An arginine on one of the target's helices sits where the framework and CDR3 of the starting nanobody meet. The target is a type II toxin-antitoxin RelE/ParE family toxin from Candidatus Micrarchaeota, possibly just one domain of it. Every structure and outcome here is computed, and none has been measured.

Target sequence: MSNSNLSIFEIKQVDEIEKDFKKIHVQGFGEDFERFLKALPGMLEEKEFYRYQGFVEISGLGKVVGNVYKARKVHCKSLHCKDKFRVIFQVFNKKVRVIEVYYKGNRENEDRQRILKYCQTPP

Starting nanobody: QVQLQESGGGLVQAGGSLRLSCAASGSSISNYVMGWYRQAPGKQRELVAVIYSKYANYADSVKGRFTISRDNAKNTVYLQMDSLRPEDTAVYYCNAYKDFFSSPEYWGQGTQVTVSS

This is the structural model for those sequences.
């Protein structure tokens, strides 16, 4: 087994992600999201990943564990969804909790209540 | 600006191995997310493996059997396929993109892998 091929980041998703997907009616986005999740551990292993991959740290959240990021640049094969998907995730101690996926056509900003619900505890 | 060319496909017996290559030209792929996809007749295309920098991830169906790697000096990505099964029969495509949010996304023309029982 090639050790250069593995990341130590673990990714989990909150239960609401399934419902988030049901609200997204863009053909092919499921494949785009799966690709994002498969690439994310490797991206998080790179120094200053948040500056290279369009990740923005969400501030002003008060008592959260670790860091909460918004991925603003989730690649989407459909021209109708270019630059319009957002993924919110928490990172702490090499663990990732995916909090929300949304389409900016449906809402402008992340669900801060959901962030606070989940992110006051470790992923 | 990036052109991808796959090679190394062919006919192989179940249990055998193949190594696919994806040679890139036009620009360096060192900062690209590189991937292998496959599509069997009548089925949807599926992600097989992805590599960013030196870190790889795999579809569950191929974990432990397939290994993606890259050689930045040769501007080439590889897929080592071991313990092949008939259900691995498909056209395999190389894919590259640099930024998750944008085009361009580049695809090769594919290489056929056929695994006979």
């Amino acid at each position: 087994m090639s050790n250069s091929n593995l990341s130590i980041f673990e990714i989990k998703q909150v239960d609401e992600i399934e419902k988030d997907f049901k609200k997204i009616h863009v053909q092919g986005f499921g494949e785009d999201f799966e690709r994002f999740l498969k690439a994310l551990p490797g991206m998080l292993e790179e120094k200053e990943f948040y500056r290279y991959q369009g990740f923005v740290e969400i501030s002003g959240l008060g008592k959260v564990v670790g860091n909460v990021y918004k991925a603003r640049k989730v690649h989407c094969k459909s021209l109708h969804c270019k630059d319009k998907f957002r993924v919110i995730f928490q990172v702490f101690n090499k663990k990732v909790r995916v909090i929300e996926v949304y389409y900016k056509g449906n809402r402008e900003n992340e669900d801060r209540q959901r962030i606070l619900k989940y992110c006051q505890t470790p992923p | 600006q990036v052109q991808l060319q796959e090679s190394g496909g062919g006919l192989v017996q179940a249990g055998g191995s193949l190594r696919l290559s994806c040679a890139a030209s036009g620009s360096s792929i060192s900062n690209y997310v590189m991937g292998w996809y496959r599509q069997a007749p009548g089925k949807q295309r599926e992600l097989v493996a992805v590599i960013y920098s030196k870190y790889a991830n795999y579809a569950d169906s191929v974990k432990g059997r397939f290994t993606i790697s890259r050689d930045n000096a040769k501007n080439t990505v590889y897929l080592q396929m071991d313990s092949l099964r008939p259900e691995d029969t498909a056209v395999y495509y190389c894919n590259a993109y640099k930024d998750f949010f944008s085009s361009p996304e580049y695809w090769g023309q594919g290489t056929q892998v056929t695994v006979s029982s």

Residues are numbered sequentially along each chain, not by an antibody scheme. Mutations are always in the binder, and each variant is built on and compared with the current lead, the best design so far.

Ser53 in CDR2 hydrogen-bonds to target Glu46. Does Ser53Arg loosen the binder's hold?

Result: No, the predicted hold becomes firmer, and this variant becomes the current lead. Arginine lies against Glu46 and forms a salt bridge, while binder Tyr52 loses contact with that glutamate. Longer reach, opposite charge or both may explain the gain.

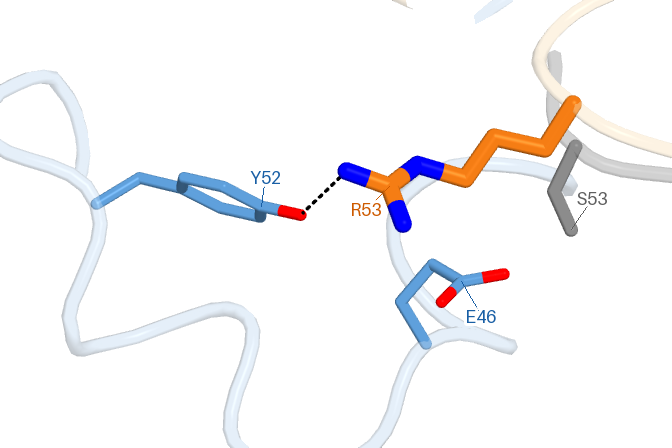
Ser53Arg beside target Glu46 and Tyr52, with the old side chain gray, the new one orange and target residues blue. Here and below, any dashes link polar atoms that lie close in one sampled model; the discussion ignores those that don't recur across predictions.

Tyr55 in CDR2 rests on target Asn5, Gly42 and Glu45, and Phe101 in CDR3 on target Lys73. Is complex formation favoured or disfavoured by Tyr55Arg with Phe101Gln?

Result: Strongly disfavoured in the prediction, so the lead stays. No reliable pose emerges. Trading both aromatic rings for flexible polar chains probably costs packing, though their effects cannot be separated.

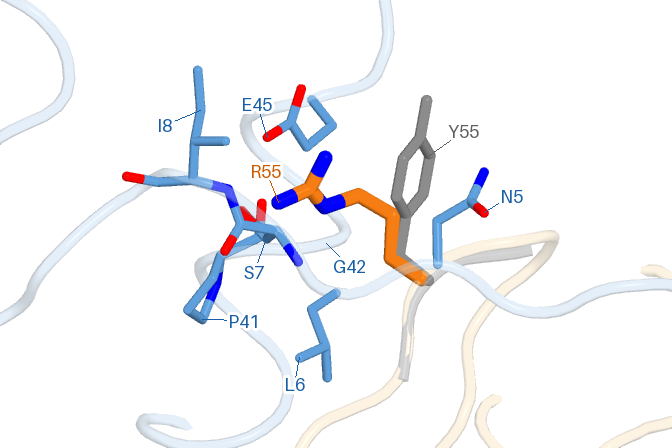
Tyr55Arg laid onto the earlier design's pose, near target Asn5, Gly42 and Glu45.

In CDR2, Tyr52 touches target Met43, and Asn57 hydrogen-bonds to the backbone of target Lys38. Asp99 in CDR3 grazes the target's Met43 and Tyr52. Does a variant with Tyr52Arg, Asn57Leu and Asp99Phe bind more tightly?

Result: No, predicted binding is far weaker, with no dependable placement on the target. Leucine cannot make asparagine's side-chain hydrogen bond, and arginine brings charge to a nonpolar contact. Either could matter, as could phenylalanine's bulk.

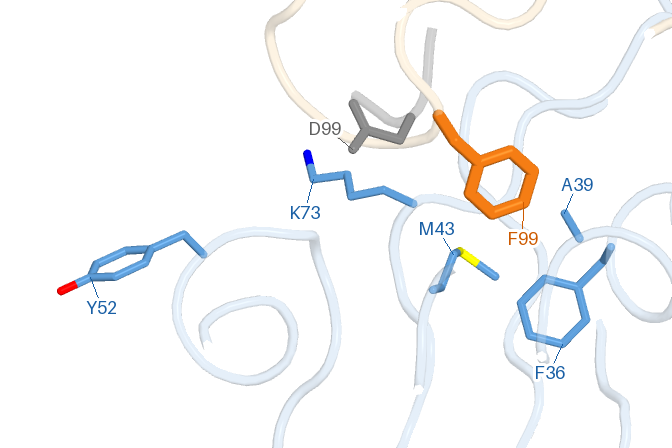
Asp99Phe with target Phe36, Met43 and Tyr52.

Lys54 in CDR2 pairs backbone to backbone with target Asn5, Tyr55 covers target Asn5, Gly42 and Glu45, and Pro104 in CDR3 has no lasting contact. Would Lys54Tyr, Tyr55Phe and Pro104Glu leave the binder binding any differently?

Result: Yes, more weakly, by prediction. Tyr54 keeps the backbone bond and reaches target Asn3, Phe55 covers the same residues, and Glu104 stays clear. Binder Ser103 loses a backbone hydrogen bond to target His75. Removing proline may loosen CDR3, but the contacts leave the cause open.

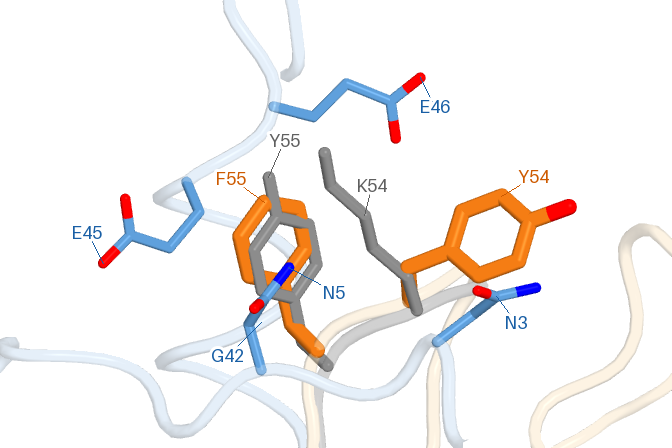
Tyr55Phe and Lys54Tyr near target Asn3, Asn5, Gly42 and Glu45.

In CDR3, Tyr97 lies against target Arg35 and His75, while Glu105 touches His75 and forms salt bridges with target Arg35 and Lys77. With Tyr97Leu and Glu105Asp, does binding drop?

Result: No, predicted binding climbs, and both mutations are carried forward. Leucine keeps the tyrosine's contacts. Aspartate keeps the Arg35 bridge but loses His75 and Lys77 and sits near the like-charged target Asp32. These contacts do not explain the gain; smaller side chains may simply fit better here.

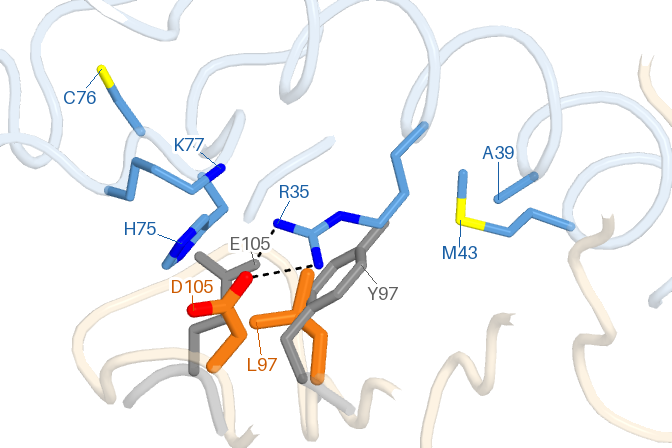
Glu105Asp and Tyr97Leu with target Arg35, His75 and Lys77.

Tyr55 now also touches target Ser7. Phe100 in CDR3 sits against target Phe36 and Met43, its backbone bonded to that of target His75. Do Tyr55Ile and Phe100Met weaken the hold?

Result: Yes, the modelled hold is reduced. Ile55 trades target Asn5 for Pro41, and Met100 adds target Arg35 and Ala39. However, binder Lys54, Tyr58 and Ile68 lose backbone hydrogen bonds to target Asn5, Lys38 and Ser4, respectively, suggesting that CDR2 sits less securely.

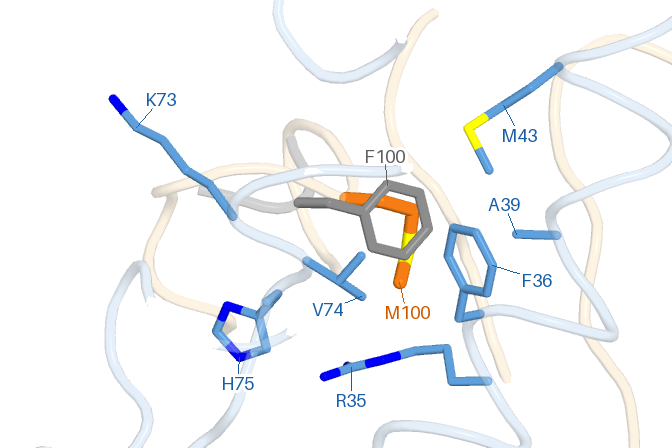
Phe100Met among target Arg35, Phe36, Ala39, Met43 and His75.

Ala56 in CDR2 makes a backbone bond with target Asn5. In CDR3, Asn95 hydrogen-bonds to target Arg35, and Pro104 brushes target His75. Do Ala56Glu, Asn95His and Pro104Ile favour or disfavour the complex?

Result: They are predicted to disfavour it. Glu56 and Ile104 make no steady contact, and His95 only skims target Arg35 and Lys77. Binder Asp105 also loses its Arg35 salt bridge. Weaker anchoring at Arg35 and Asn5 plausibly outweighs small gains elsewhere in CDR3.

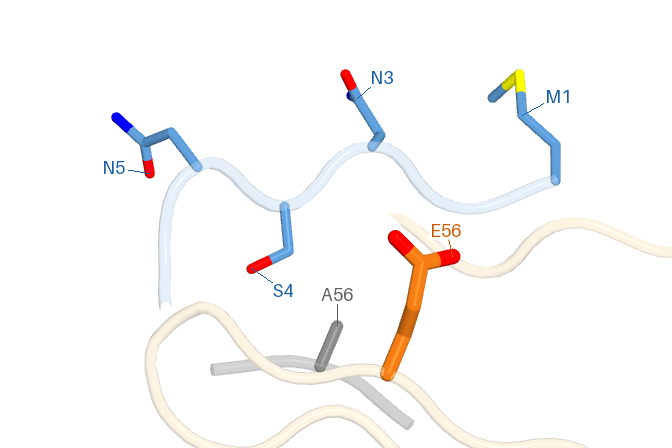
Ala56Glu near target Asn3, Ser4 and Asn5.

Tyr55 lies over target Gly42 and its neighbours, Asn57 holds the backbone of target Lys38, and Phe100 meets target Phe36 and Met43. Does combining Tyr55Ile, Asn57Thr and Phe100Met tighten binding?

Result: No, predicted binding is essentially unchanged, and the lead stays. Threonine keeps the Lys38 bond, and Met100 again reaches target Arg35 and Ala39. Only Asn57Thr distinguishes this from the earlier Tyr55Ile and Phe100Met variant, so it seems to offset that loss, perhaps because the backbone bonds to target Asn5 and Ser4 survive.

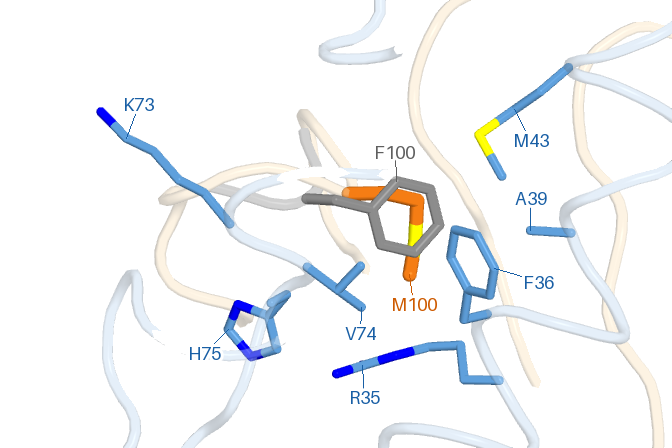
Phe100Met with target Phe36, Met43 and His75.

Binder Tyr52 covers target Gly42 and Met43. Tyr58 in CDR2 touches target Leu6 and bonds through its backbone to target Lys38, while Phe101 meets target Gly54, Arg72 and Lys73. Would Tyr52His, Tyr58Asp and Phe101Tyr alter binding?

Result: Yes, it is expected to weaken. His52 adds a hydrogen bond to the backbone of target Ala39, but Asp58 scarcely reaches Lys38, and Tyr101 shifts to target Gln53 and Lys73. Framework Arg45 loses its salt bridge with target Glu31, and binder Lys54 its Asn5 bond. These scattered losses probably outweigh the new bond.

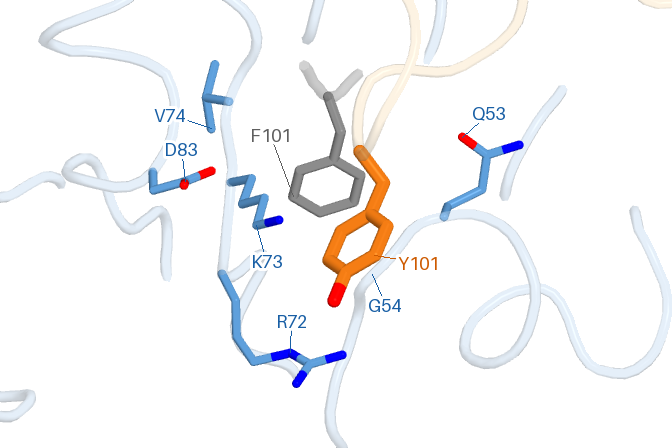
Phe101Tyr beside target Gln53, Gly54, Arg72 and Lys73.

Asn57 bonds to and leans on target Lys38, and Phe101 rests by target Gly54, Arg72 and Lys73. With Asn57Tyr and Phe101Ile, does binding drop?

Result: Yes, it drops steeply in the prediction, leaving no credible pose. Tyrosine may be too long to make asparagine's bond, and branched isoleucine may be a poor substitute for a flat ring.

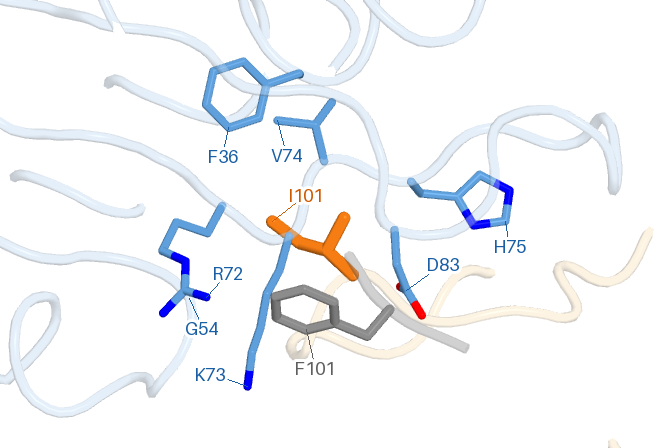
Phe101Ile laid onto the earlier design's pose, near target Gly54, Arg72 and Lys73.

Tyr55 spans target Asn5, Ser7, Gly42 and Glu45, and Tyr58 contacts target Leu6 and Lys38. Do Tyr55Lys and Tyr58Ser reduce the hold?

Result: Yes, the predicted hold is greatly reduced, and the binder finds no settled position. Losing both CDR2 rings likely removes packing that a positive charge near Glu45 cannot replace.

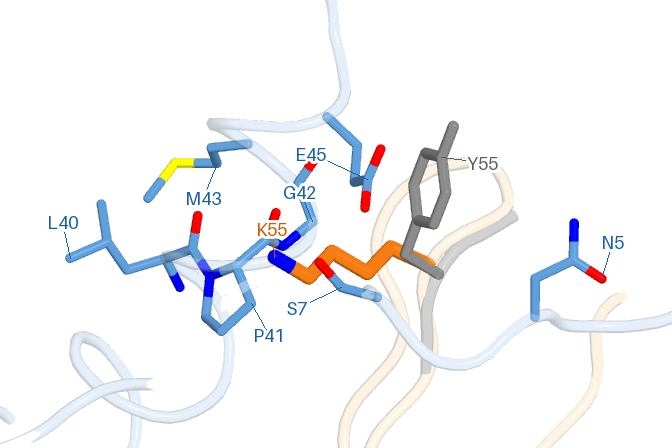
Tyr55Lys laid onto the earlier design's pose, near target Ser7, Gly42 and Glu45.

In the current lead, Arg53 lies against target Glu46 without a steady salt bridge. Is complex formation favoured or disfavoured by Arg53Gln?

Result: Neither; predicted formation is about the same, and arginine stays. Neutral glutamine makes the same contact, suggesting that reach matters more here than charge.

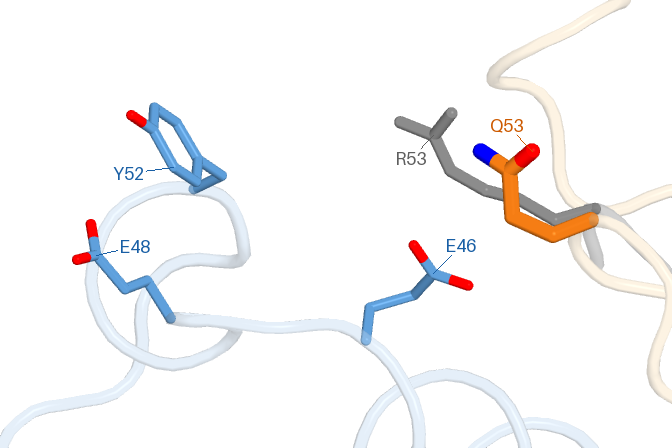
Arg53Gln beside target Glu46, Glu48 and Tyr52.

Binder Tyr52 rests on target Gly42 and Met43, and Asn57 on target Lys38. Does the Tyr52Pro and Asn57Ser variant bind more tightly?

Result: No, computed binding is weaker. Proline keeps those contacts and adds target Ala39. Serine keeps the hydrogen bond to Lys38 but no longer packs against it, and framework Leu47 loses target Glu34. Smaller side chains may fill the interface less well, or proline may strain CDR2.

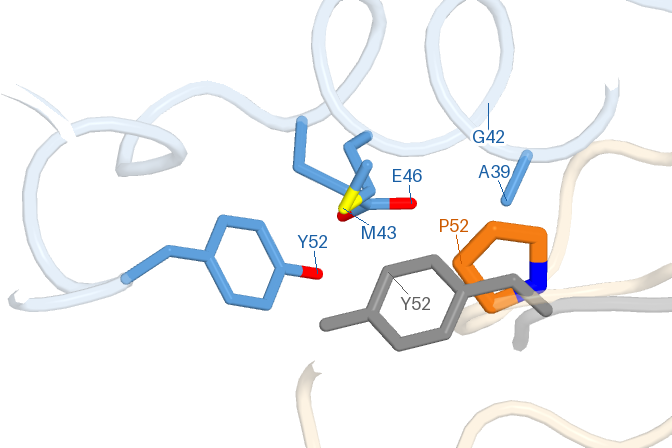
Tyr52Pro with target Ala39, Gly42 and Met43.

The ring of Tyr55 stretches from target Asn5 and Ser7 to Gly42 and Glu45. Would Tyr55Thr alone make any difference?

Result: Yes, the variant is predicted to bind more weakly. Threonine keeps Ser7 and Gly42 but loses Asn5 and Glu45. Glycine has no side chain and leaves an open patch of helix, which a broad ring probably covers better than a short branch.

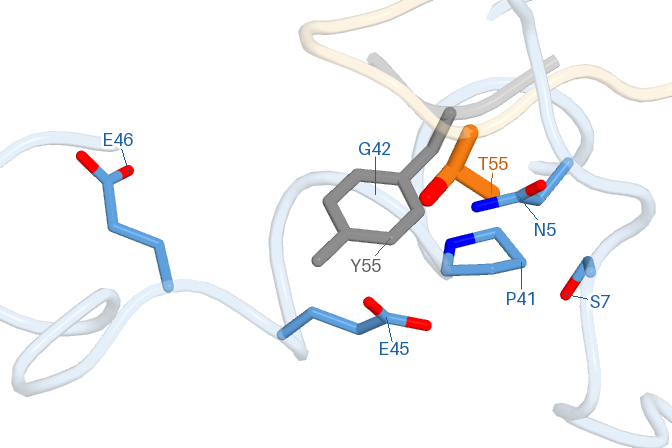
Tyr55Thr near target Asn5, Ser7, Gly42 and Glu45.

Tyr32 in CDR1 has no regular target contact, Asn57 holds target Lys38, and Leu97 touches target Arg35 and His75. With Tyr32Asn, Asn57Ser and Leu97Phe, does binding drop?

Result: Yes, predicted binding falls sharply. Asn32 stays out of contact and Ser57 keeps the Lys38 interactions. Phe97 loses His75, although binder Asp105 gains a hydrogen bond to it. Such modest changes do not account for so large a fall.

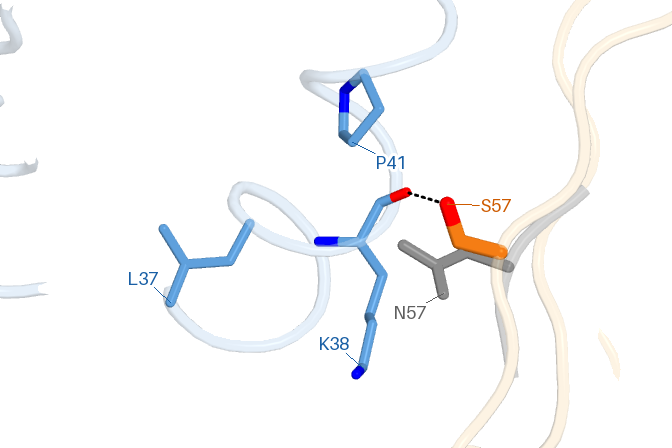
Asn57Ser with target Leu37, Lys38 and Pro41.

Lys54 shares a backbone bond with target Asn5, Phe100 meets target Phe36, Met43 and His75, and Ser103 in CDR3 grazes His75. Do Lys54Arg, Phe100Met and Ser103Gly loosen the hold?

Result: No, the predicted hold becomes firmer, and all three enter the current lead. Arg54 only brushes Asn5, while Met100 and Gly103 keep their predecessors' contacts. Binder Phe101 gains target Ala71, and Asp105 gains a His75 hydrogen bond and contact with target Lys77. Added flexibility may let CDR3 settle better, but no single mutation can be credited.

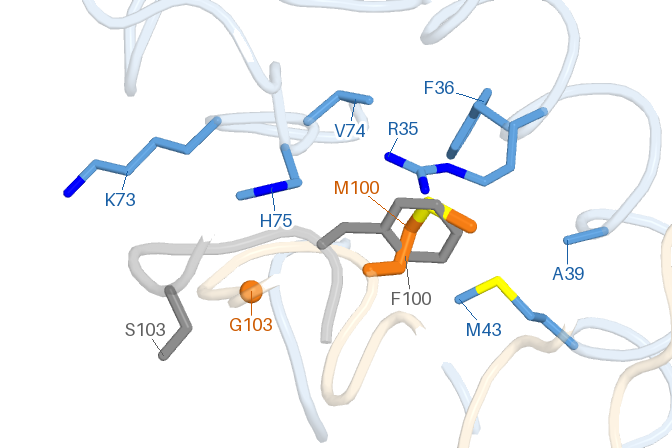
Phe100Met and Ser103Gly with target Phe36, Met43 and His75.

Tyr55 covers target Ser7, Gly42 and Glu45, and Asn57 holds target Lys38. Phe101 now nestles among target Gln53, Gly54, Phe55, Ala71, Arg72 and Val74. Do Tyr55Trp, Asn57Ala and Phe101Leu favour or disfavour the complex?

Result: They strongly disfavour it in the prediction, and no trustworthy pose remains. Alanine cannot make the side-chain hydrogen bond, leucine may underfill the phenylalanine's site, and tryptophan may be too bulky.

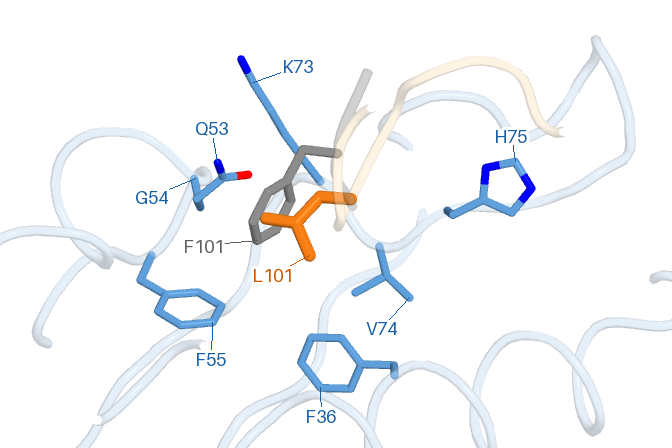
Phe101Leu among target Gln53, Gly54, Phe55 and Val74.

The best design overall carries Ser53Arg, Lys54Arg, Tyr97Leu, Phe100Met, Ser103Gly and Glu105Asp. It is predicted to bind far better than the start, through a confidently modelled interface.

Final sequence: QVQLQESGGGLVQAGGSLRLSCAASGSSISNYVMGWYRQAPGKQRELVAVIYRRYANYADSVKGRFTISRDNAKNTVYLQMDSLRPEDTAVYYCNALKDMFSGPDYWGQGTQVTVSS

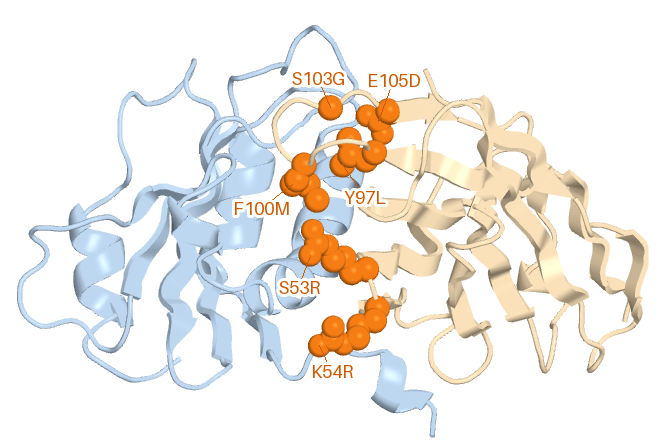
The final complex, target pale blue and binder pale orange, with side chains that differ from the start as orange spheres.

What does this target want from a binder? Around target Arg35 and His75, the predictions favour a hydrogen-bonding Asn95, a compact hydrophobic Leu97 and an acidic Asp105. They favour a nonpolar residue at binder position 100, with methionine in the best design, against target Phe36 and Met43, and phenylalanine at 101 by the target's strands. Framework Arg45 supplies a salt bridge to target Glu31.

In CDR2, they favour tyrosines at 52, 55 and 58, a long polar side chain at 53 reaching target Glu46, and Ala56 pairing with the backbone of target Asn5. Position 57 suits asparagine or threonine, which bond to the backbone of target Lys38.

They discourage shrinking Tyr55 to threonine. With less certainty, since these mutations came in combinations, they also discourage positive charge at 55, nonpolar or bulky residues at 57, and losing the ring at 101.